Scientist: The site on this YheC/D like ATP-grasp protein from Paenibacillaceae mixes arginines and lysines with aromatic rings and exposed loop backbone. How does a 92-residue minibinder meet charge, nonpolar surface and hydrogen-bonding groups all at once?

The target is: MWKIRFHRMFQKVPQLRKYLPETALCNEVRLAEYLDRYPAVYIKPDGGGRGKGVIKAWKKGNLIYYVKVKGDVQSVNSVKELFHKLKLKKPVHIVQQAIDLARINDRPFDIRVMMMRDRQERWNYIGMVAKVAGTKSIITNVARGKGYVLPIDRALRESLGLTGLTITKKKNELIQLAELCTRTHSKSRYDWQIGYDIAVDRKGKVWFIETNPAVPAHSLFRSEPAVYRTMKQLAAFHKRKQKDV

The starting binder is: GDDDEDLRETMYFLASLADPAWFLARDTRALVQRYVPGHPDARRWERQIARLSFAITFAFIDYDEDGDAGRAARIIRDAYQRAADLYQQIFG

Predicted complex (target, then binder):
């Protein structure tokens, strides 16, 4: 998956543009620019997923600090040193504005929104869950970051104090974003499922983070039995149908 | 518990095989669609690539159902090799 390709595609759609963190191909010039402009940035391999190779970096004083998924905070004296030490030339990386994610018990979370084609090949919203980061993890991937899953209503209530209709409105915004992303990029008849990672920041603003089209973990929904059963039924249908390909 | 930790580590291992294989297959399909869409073999190549992507995806899903990590790993590694071979055939 090429993250910059999705970003550029979505950037062309005015209704999506407002949801996109600033993102660029990572080179020394862009990394320096982003570190000056934003309180923190993420540096991610352009290909890959599940939080692999993600680095959080920020500038403070004359030093640049960074932390990997598994590791302690480290520092360097310059963007050039950071770029070489982290070997950011190969593979190609992106640099992205870090979003100040809403938190539950001081742990950031993002939201998995799951879209699947039904038996009539129409895209449908299937379900969403909050992915809460593990202790001191910079990623919310449950398998890699040792995080956990919460129902979205609980996550919105505990992080932002939302209740009742406000939760419903926020959930509808998340669904509409996922639906628009799907209409924008889904061009192949062979695509049948897409997981979106979407964030809400501390001020309640919604941000698109990532598209996960191939192997979005169904296990994230085990605590949502009706959703999980629907996902398994659709996966079985698509498995049978794909034998005719 | 220890059983939960072992399952998580196995899922992590399988994902570390599946992600590179899937990206290779998807990138190959995207390149065919973008750069050689009129080629007489383009539709055949897209079907072959789709089958590899499906194999990777369903190997992971089937592991979630039955716990057979050895089967899942074999299928994913084979699909990765076939995707790499096909990429080389098309673009090499």
């Amino acid at each position: 998956m090429w993250k910059i390709r999705f970003h550029r595609m979505f950037q062309k759609v005015p209704q999506l543009r407002k949801y996109l963190p600033e993102t660029a191909l990572c080179n020394e010039v862009r990394l320096a620019e982003y570190l000056d402009r934003y309180p923190a940035v993420y540096i991610k391999p352009d290909g890959g997923g599940r939080g692999k190779g993600v680095i959080k970096a920020w500038k403070k004083g004359n030093l640049i600090y960074y932390v990997k998924v598994k590791g302690d905070v480290q520092s360097v004296n310059s963007v050039k040193e950071l770029f070489h030490k982290l070997k950011l030339k190969k593979p190609v990386h992106i640099v992205q504005q870090a979003i100040d994610l809403a938190r539950i018990n001081d742990r950031p979370f993002d939201i998995r929104v799951m879209m699947m084609r039904d038996r009539q090949e129409r895209w449908n919203y299937i379900g969403m869950v909050a992915k809460v980061a593990g202790t001191k993890s910079i990623i919310t991937n449950v398998a890699r970051g040792k995080g956990y899953v919460l129902p979205i209503d609980r996550a919105l209530r505990e992080s932002l104090g939302l209740t009742g209709l406000t939760i419903t409105k926020k959930k509808n915004e998340l669904i509409q974003l996922a639906e628009l992303c799907t209409r924008t990029h889904s061009k192949s008849r062979y695509d049948w499922q897409i997981g979106y990672d979407i964030a809400v920041d501390r001020k309640g603003k919604v941000w698109f983070i990532e598209t996960n089209p191939a192997v979005p973990a169904h296990s994230l929904f085990r605590s949502e039995p009706a959703v999980y059963r629907t996902m398994k039924q659709l996966a079985a249908f698509h498995k049978r149908k794909q034998k005719d390909v | 518990g220890d059983d939960d930790e072992d399952l998580r580590e196995t899922m992590y291992f399988l994902a570390s095989l599946a992600d590179p294989a899937w990206f290779l297959a998807r990138d190959t399909r995207a390149l065919v669609q973008r750069y050689v869409p009129g080629h007489p073999d383009a539709r055949r190549w897209e079907r072959q690539i789709a089958r590899l992507s499906f194999a990777i995806t369903f190997a992971f899903i089937d592991y979630d159902e039955d716990g057979d990590a050895g089967r899942a790993a074999r299928i994913i590694r084979d699909a990765y090799q076939r995707a790499a071979d096909l990429y080389q055939q098309i673009f090499g």

Colleague: It sets two helices against the site. All structures and outcomes here are predictions drawn from modeled interfaces, not measurements. Each variant is compared with the template, meaning the best design so far.

Scientist: What does D27Y+F54V do, with one change in each binder helix?

Colleague: Predicted affinity falls sharply. Binder D27 forms a salt bridge with target R5, whereas tyrosine finds no steady partner. Binder F54 lies against target Y190 and Q242, and the smaller valine keeps only Q242. The missing charge, the missing ring or both could be responsible.

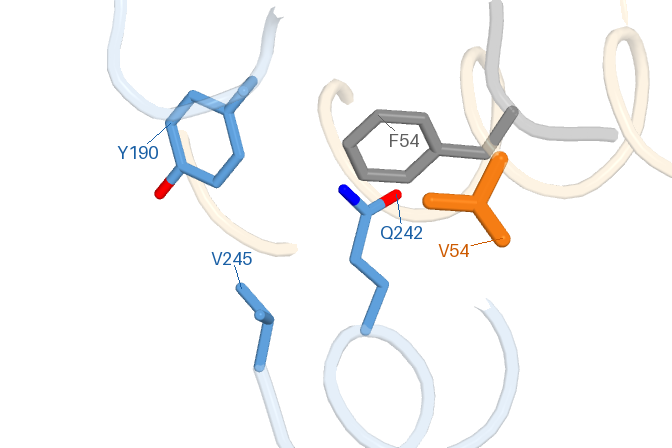
F54V beside target Y190, Q242 and V245, with the old side chain gray, the new one orange and target residues blue. In every panel, a dashed line is a polar contact in that particular model; the discussion ignores those that don't recur across predictions.

Scientist: And R51L, in the second helix?

Colleague: Computed binding stays about level. The arginine touches target V245 and hydrogen-bonds to its backbone, while leucine rests on target Q242 instead. That hydrogen bond seems replaceable, but the starting design remains the template.

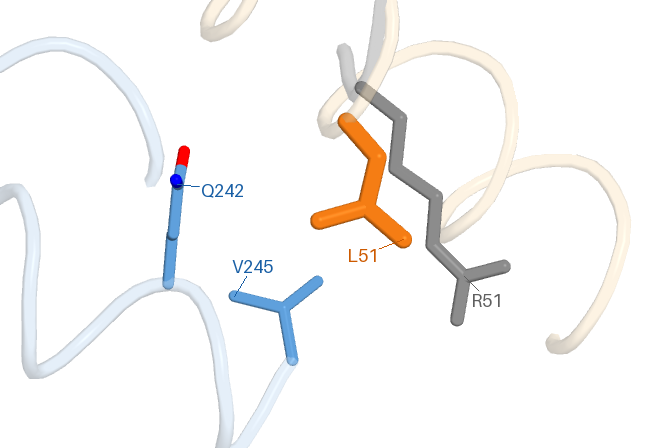
R51L with target Q242 and V245.

Scientist: What about F54Y+F58S, a helical turn apart?

Colleague: Predicted affinity hardly moves. Tyrosine keeps the contacts with target Y190 and Q242 and adds V245. Serine gives up the phenylalanine's packing against target W192, A235 and H238, but retains K239 and hydrogen-bonds to Q242. Gains may offset losses, and neither change is kept.

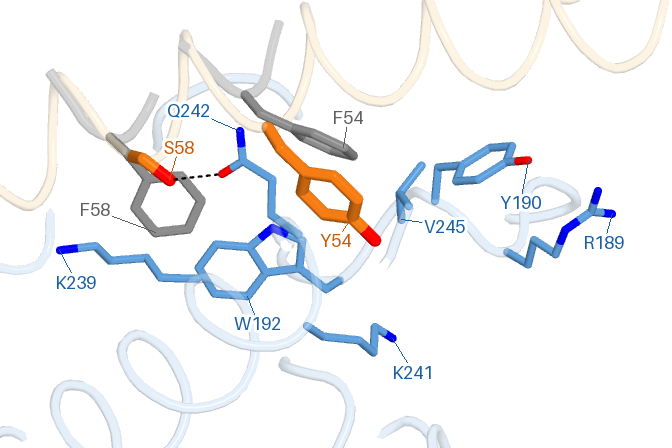
F54Y+F58S among target Y190, W192, K239, Q242 and V245.

Scientist: How does F60Y fare, farther along that helix?

Colleague: It is predicted to bind better and becomes the template. The ring still sits against target V215 and now reaches A217 too. Tyrosine adds only a hydroxyl, and no new hydrogen bond appears, so fuller coverage of this loop is a plausible reason.

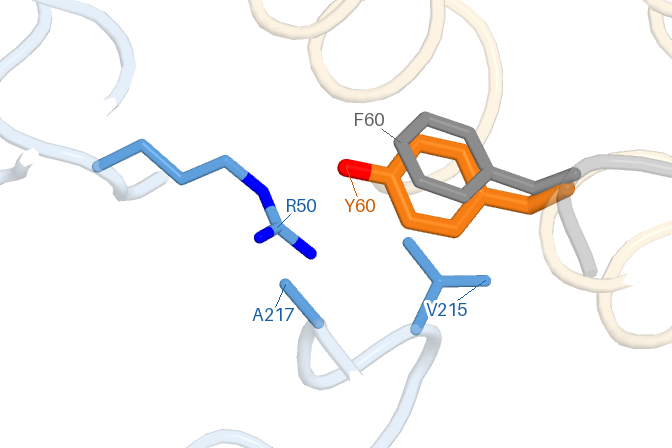
F60Y near target R50, V215 and A217.

Scientist: Suppose the neighboring acids in that helix trade places, as D64E+E65D?

Colleague: Predicted affinity rises, and both changes join the template. Binder D64 has a salt bridge to target R222 and a hydrogen bond to Y228. The longer glutamate exchanges these for packing against target A217 and H218 and hydrogen bonds to the H218 and S219 backbone and the S219 side chain, while a backbone hydrogen bond to R222 persists. Binder D65 pairs with target K232, which E65 only grazes in the preceding template. Extra reach may seat the carboxylate of E64 in the loop, though this variant cannot separate the changes.

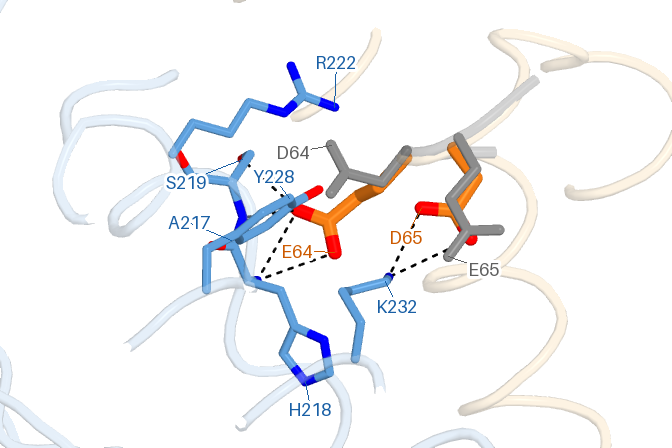
D64E+E65D with target A217, H218, S219, R222, Y228 and K232.

Scientist: What happens with E46R+E64W, both in the second helix?

Colleague: Computed binding goes down a long way. Binder position 46 has no steady target contact with either residue. Tryptophan at 64 leans on target S219 and R222 but loses the glutamate's hydrogen bonds. That loss is the likelier cause, since an indole cannot accept hydrogen bonds as a carboxylate does, although the charge reversal may contribute.

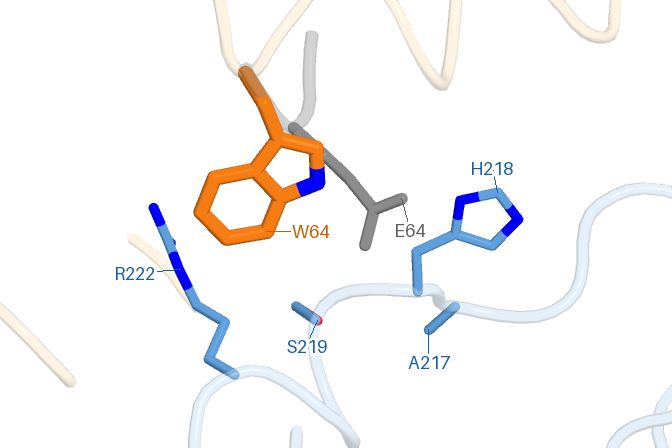
E64W beside target A217, H218, S219 and R222.

Scientist: In the first helix, what does Y12E do?

Colleague: The variant is predicted to bind about as well, and the template keeps tyrosine. Its ring lies along target R50, K52 and R144, with a hydrogen bond to R144. Glutamate contacts only R144 but forms a salt bridge there, which may compensate for the lost packing.

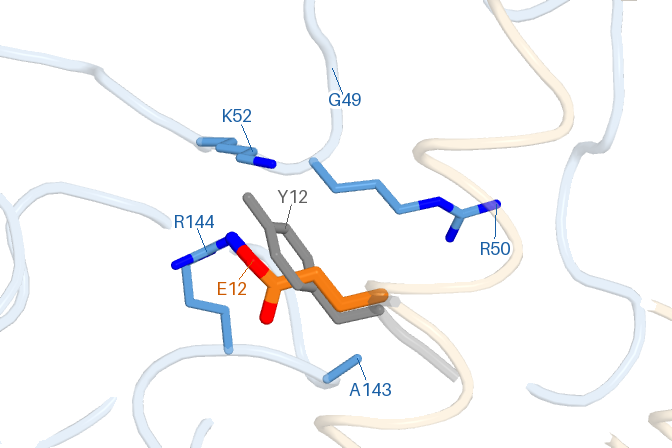
Y12E near target R50, K52 and R144.

Scientist: And D65V, back in the second helix?

Colleague: Predicted affinity is essentially unchanged, so D65 stays. Valine loses the salt bridge to target K232 and gains no lasting contact. That bridge therefore looks dispensable, which points to E64 as the main source of the gain from D64E+E65D.

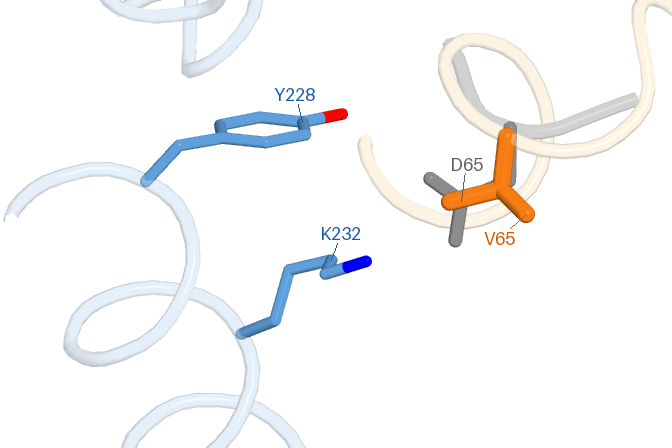
D65V with target Y228 and K232.

Scientist: What about a methionine in each helix, R8M+D65M?

Colleague: Computed binding holds steady, and neither is adopted. Binder R8 touches target A143 and K146 and hydrogen-bonds to the G147 backbone, while methionine settles against the nonpolar V142 and A143. Binder M65 drops the bridge to target K232, again without evident cost.

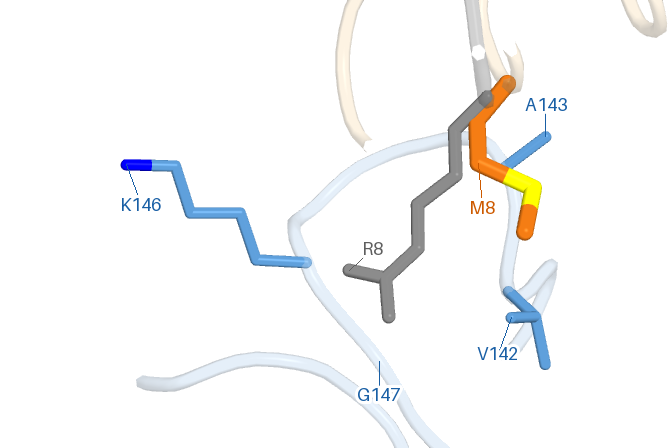
R8M beside target V142, A143, K146 and G147.

Scientist: How does F23Q, in the first helix, compare?

Colleague: There is no real shift in predicted affinity, so F23 remains. Phenylalanine contacts target W2 and P213. Glutamine keeps W2 and hydrogen-bonds to the backbone of target G48, apparently an even trade of nonpolar for polar contact.

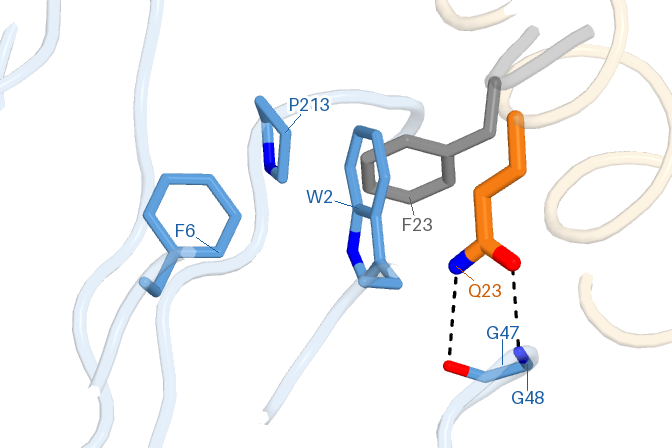
F23Q among target W2, F6, G48 and P213.

Scientist: And R8E+F23A together?

Colleague: This variant is predicted to bind much like the template, which stands. Binder E8 retains only target A143, and A23 merely brushes target M1, leaving W2 and P213. Neither the positive charge at 8 nor the ring at 23 seems essential.

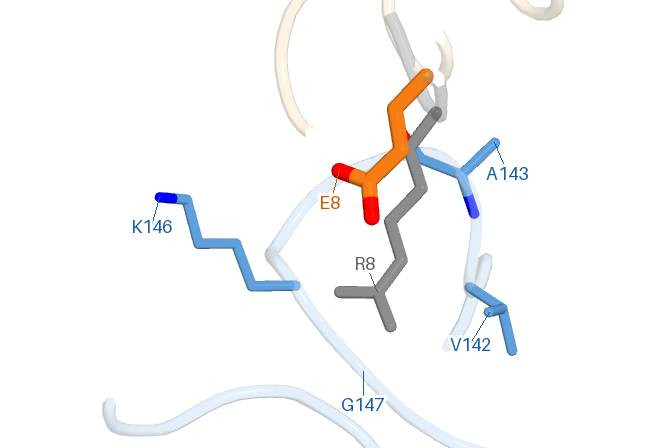
R8E with target V142, A143, K146 and G147.

Scientist: What does D19S do, in the same helix?

Colleague: Predicted affinity stays about the same, and D19 is retained. The aspartate's salt bridge to target R50 disappears, and serine just skims target A214. The contacts do not explain why this costs so little.

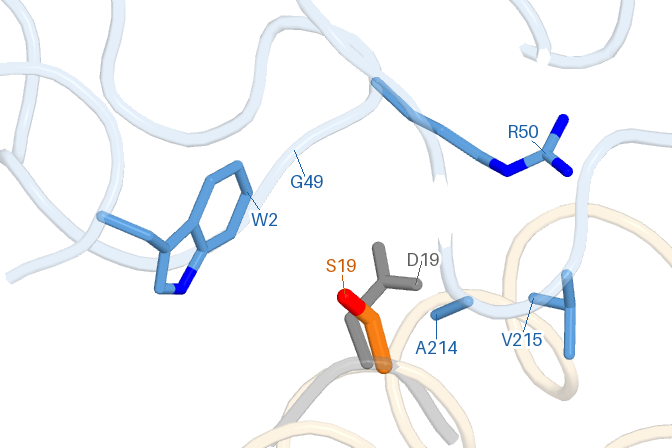
D19S near target R50, A214 and V215.

Scientist: What if E5K reverses a charge near the binder's amino terminus?

Colleague: Computed binding barely changes, and the template is kept. Its glutamate rests against target K146, whereas lysine has no stable partner. This position probably contributes little.

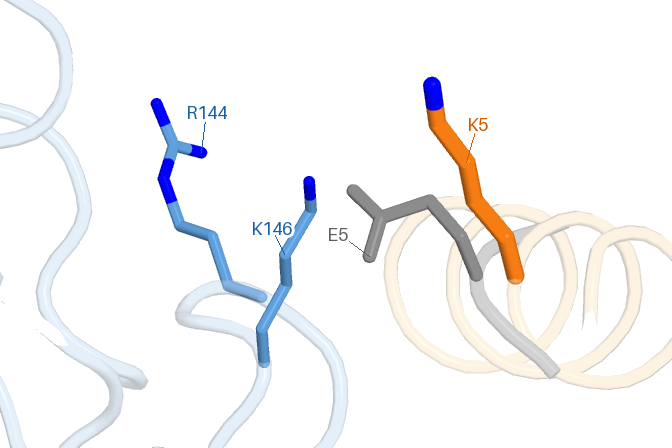
E5K with target R144 and K146.

Scientist: How about R8Q+F54H?

Colleague: Predicted affinity is again similar, and neither change carries forward. Glutamine keeps target A143 and hydrogen-bonds to the backbone of V142 instead of G147. Binder F54 contacts target Y190, W192, Q242 and V245 in this template, while histidine keeps Q242 and hydrogen-bonds to the Y190 backbone. A polar ring may thus stand in for a nonpolar one.

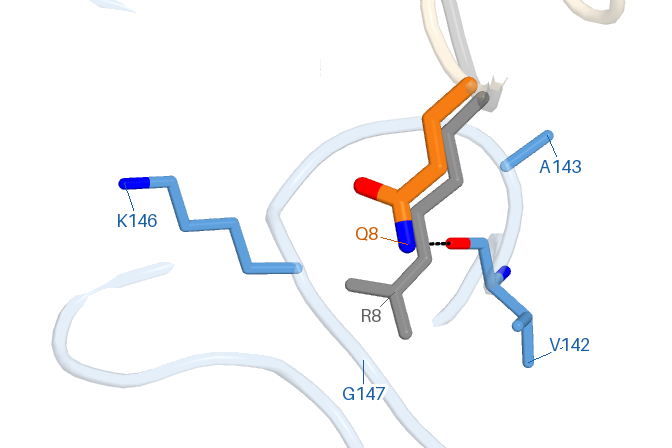
R8Q beside target V142, A143, K146 and G147.

Scientist: What comes of A50R, in the second helix?

Colleague: It is predicted to bind worse. Like alanine, the arginine touches target Y190, and it adds a hydrogen bond to Q242. However, binder F54 leaves target Y190 and W192 for K239, and binder R47 loses target V245. The long side chain seems to disturb its neighbors' packing by more than the new bond repays.

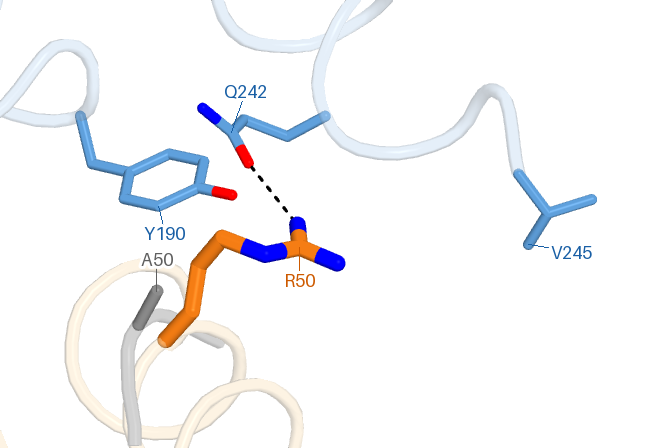
A50R among target Y190, Q242 and V245.

Scientist: And E5K+E64F?

Colleague: Predicted affinity falls steeply. Neither new residue holds a steady target contact, so the glutamate's hydrogen bonds around target H218 and S219 are gone. Binder R8 also loses contacts, and binder E9 loses its salt bridge to target K70. Since E5K alone is neutral, E64F is the likely cause, consistent with the tryptophan variant.

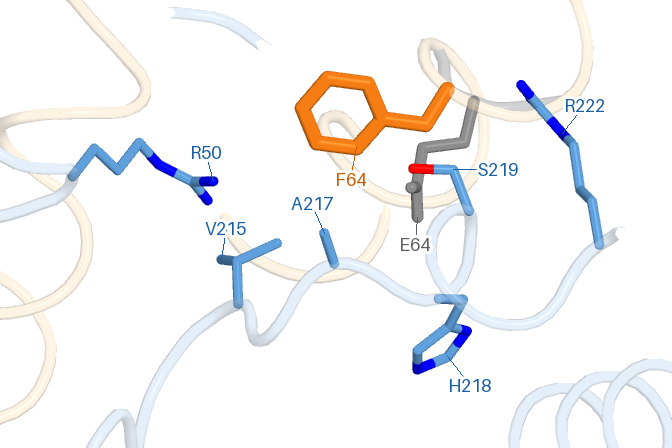
E64F near target A217, H218, S219 and R222.

Scientist: What does R8D+W22Y do in the first helix?

Colleague: Computed binding remains about where it is, as does the template. Aspartate at 8 keeps only target A143. Tyrosine at 22 preserves the tryptophan's packing against target P213 and A214 and adds a hydrogen bond to D191, suggesting that either ring can cover this patch.

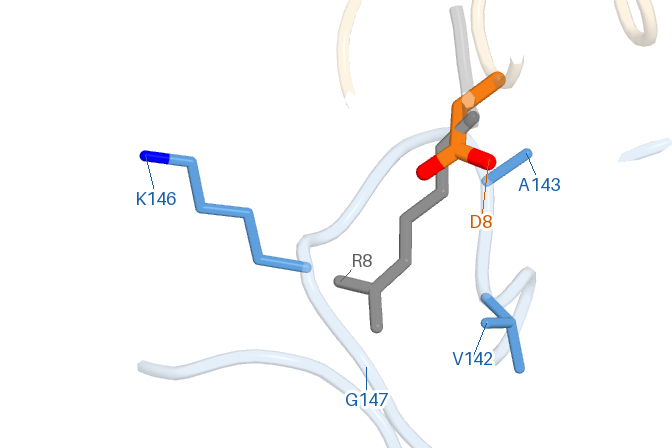
R8D with target V142, A143, K146 and G147.

Scientist: And R29L, farther along that helix?

Colleague: Computed binding goes up, and the change enters the template. Leucine keeps the arginine's contact with target Y190 but gives up its salt bridge to D191. Binder R26 now lies against target Y190, while binder E46 gains a salt bridge to target R189 and a hydrogen bond to Y190. A shorter, uncharged side chain may let these neighbors close around the tyrosine.

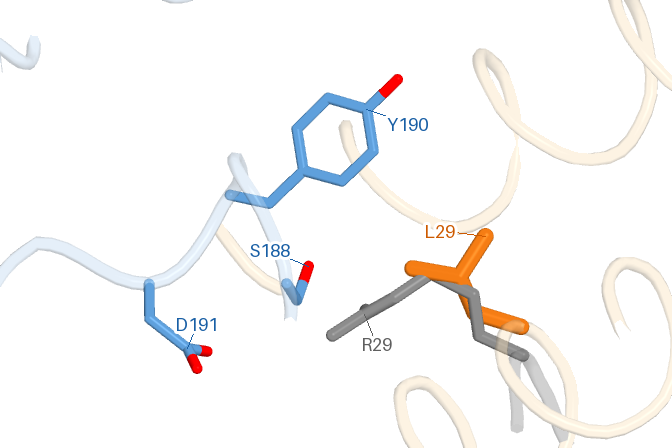
R29L beside target S188, Y190 and D191.

Scientist: Which design comes out best overall?

Colleague: The one carrying R29L+F60Y+D64E+E65D, which is predicted to bind far better than the start and has a confidently modeled interface.

Its sequence is: GDDDEDLRETMYFLASLADPAWFLARDTLALVQRYVPGHPDARRWERQIARLSFAITFAYIDYEDDGDAGRAARIIRDAYQRAADLYQQIFG

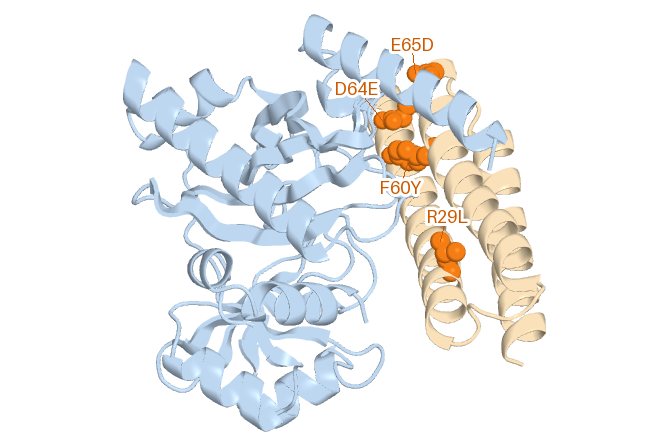
The final complex, with the target pale blue, the binder pale orange and side chains that differ from the start as orange spheres.

Scientist: So what does this target want from a binder?

Colleague: Most clearly, the predictions favor glutamate at binder position 64, hydrogen-bonding into the target loop at H218 and S219. They also favor tyrosine at 60 against target V215 and A217. Around target Y190 they prefer leucine at binder position 29, a small residue at 50 and probably a ring at 54. Keeping binder D27 opposite target R5 is prudent, though its role is never isolated.

Binder positions 5, 8, 12, 19, 23, 51 and 65 tolerate the replacements tried, as do 22 and 58 within paired changes, so a modeled salt bridge or hydrogen bond need not be an important one. The predictions argue against bulky aromatics at 64, arginine at 50, and removing the acid at 27 together with the ring at 54.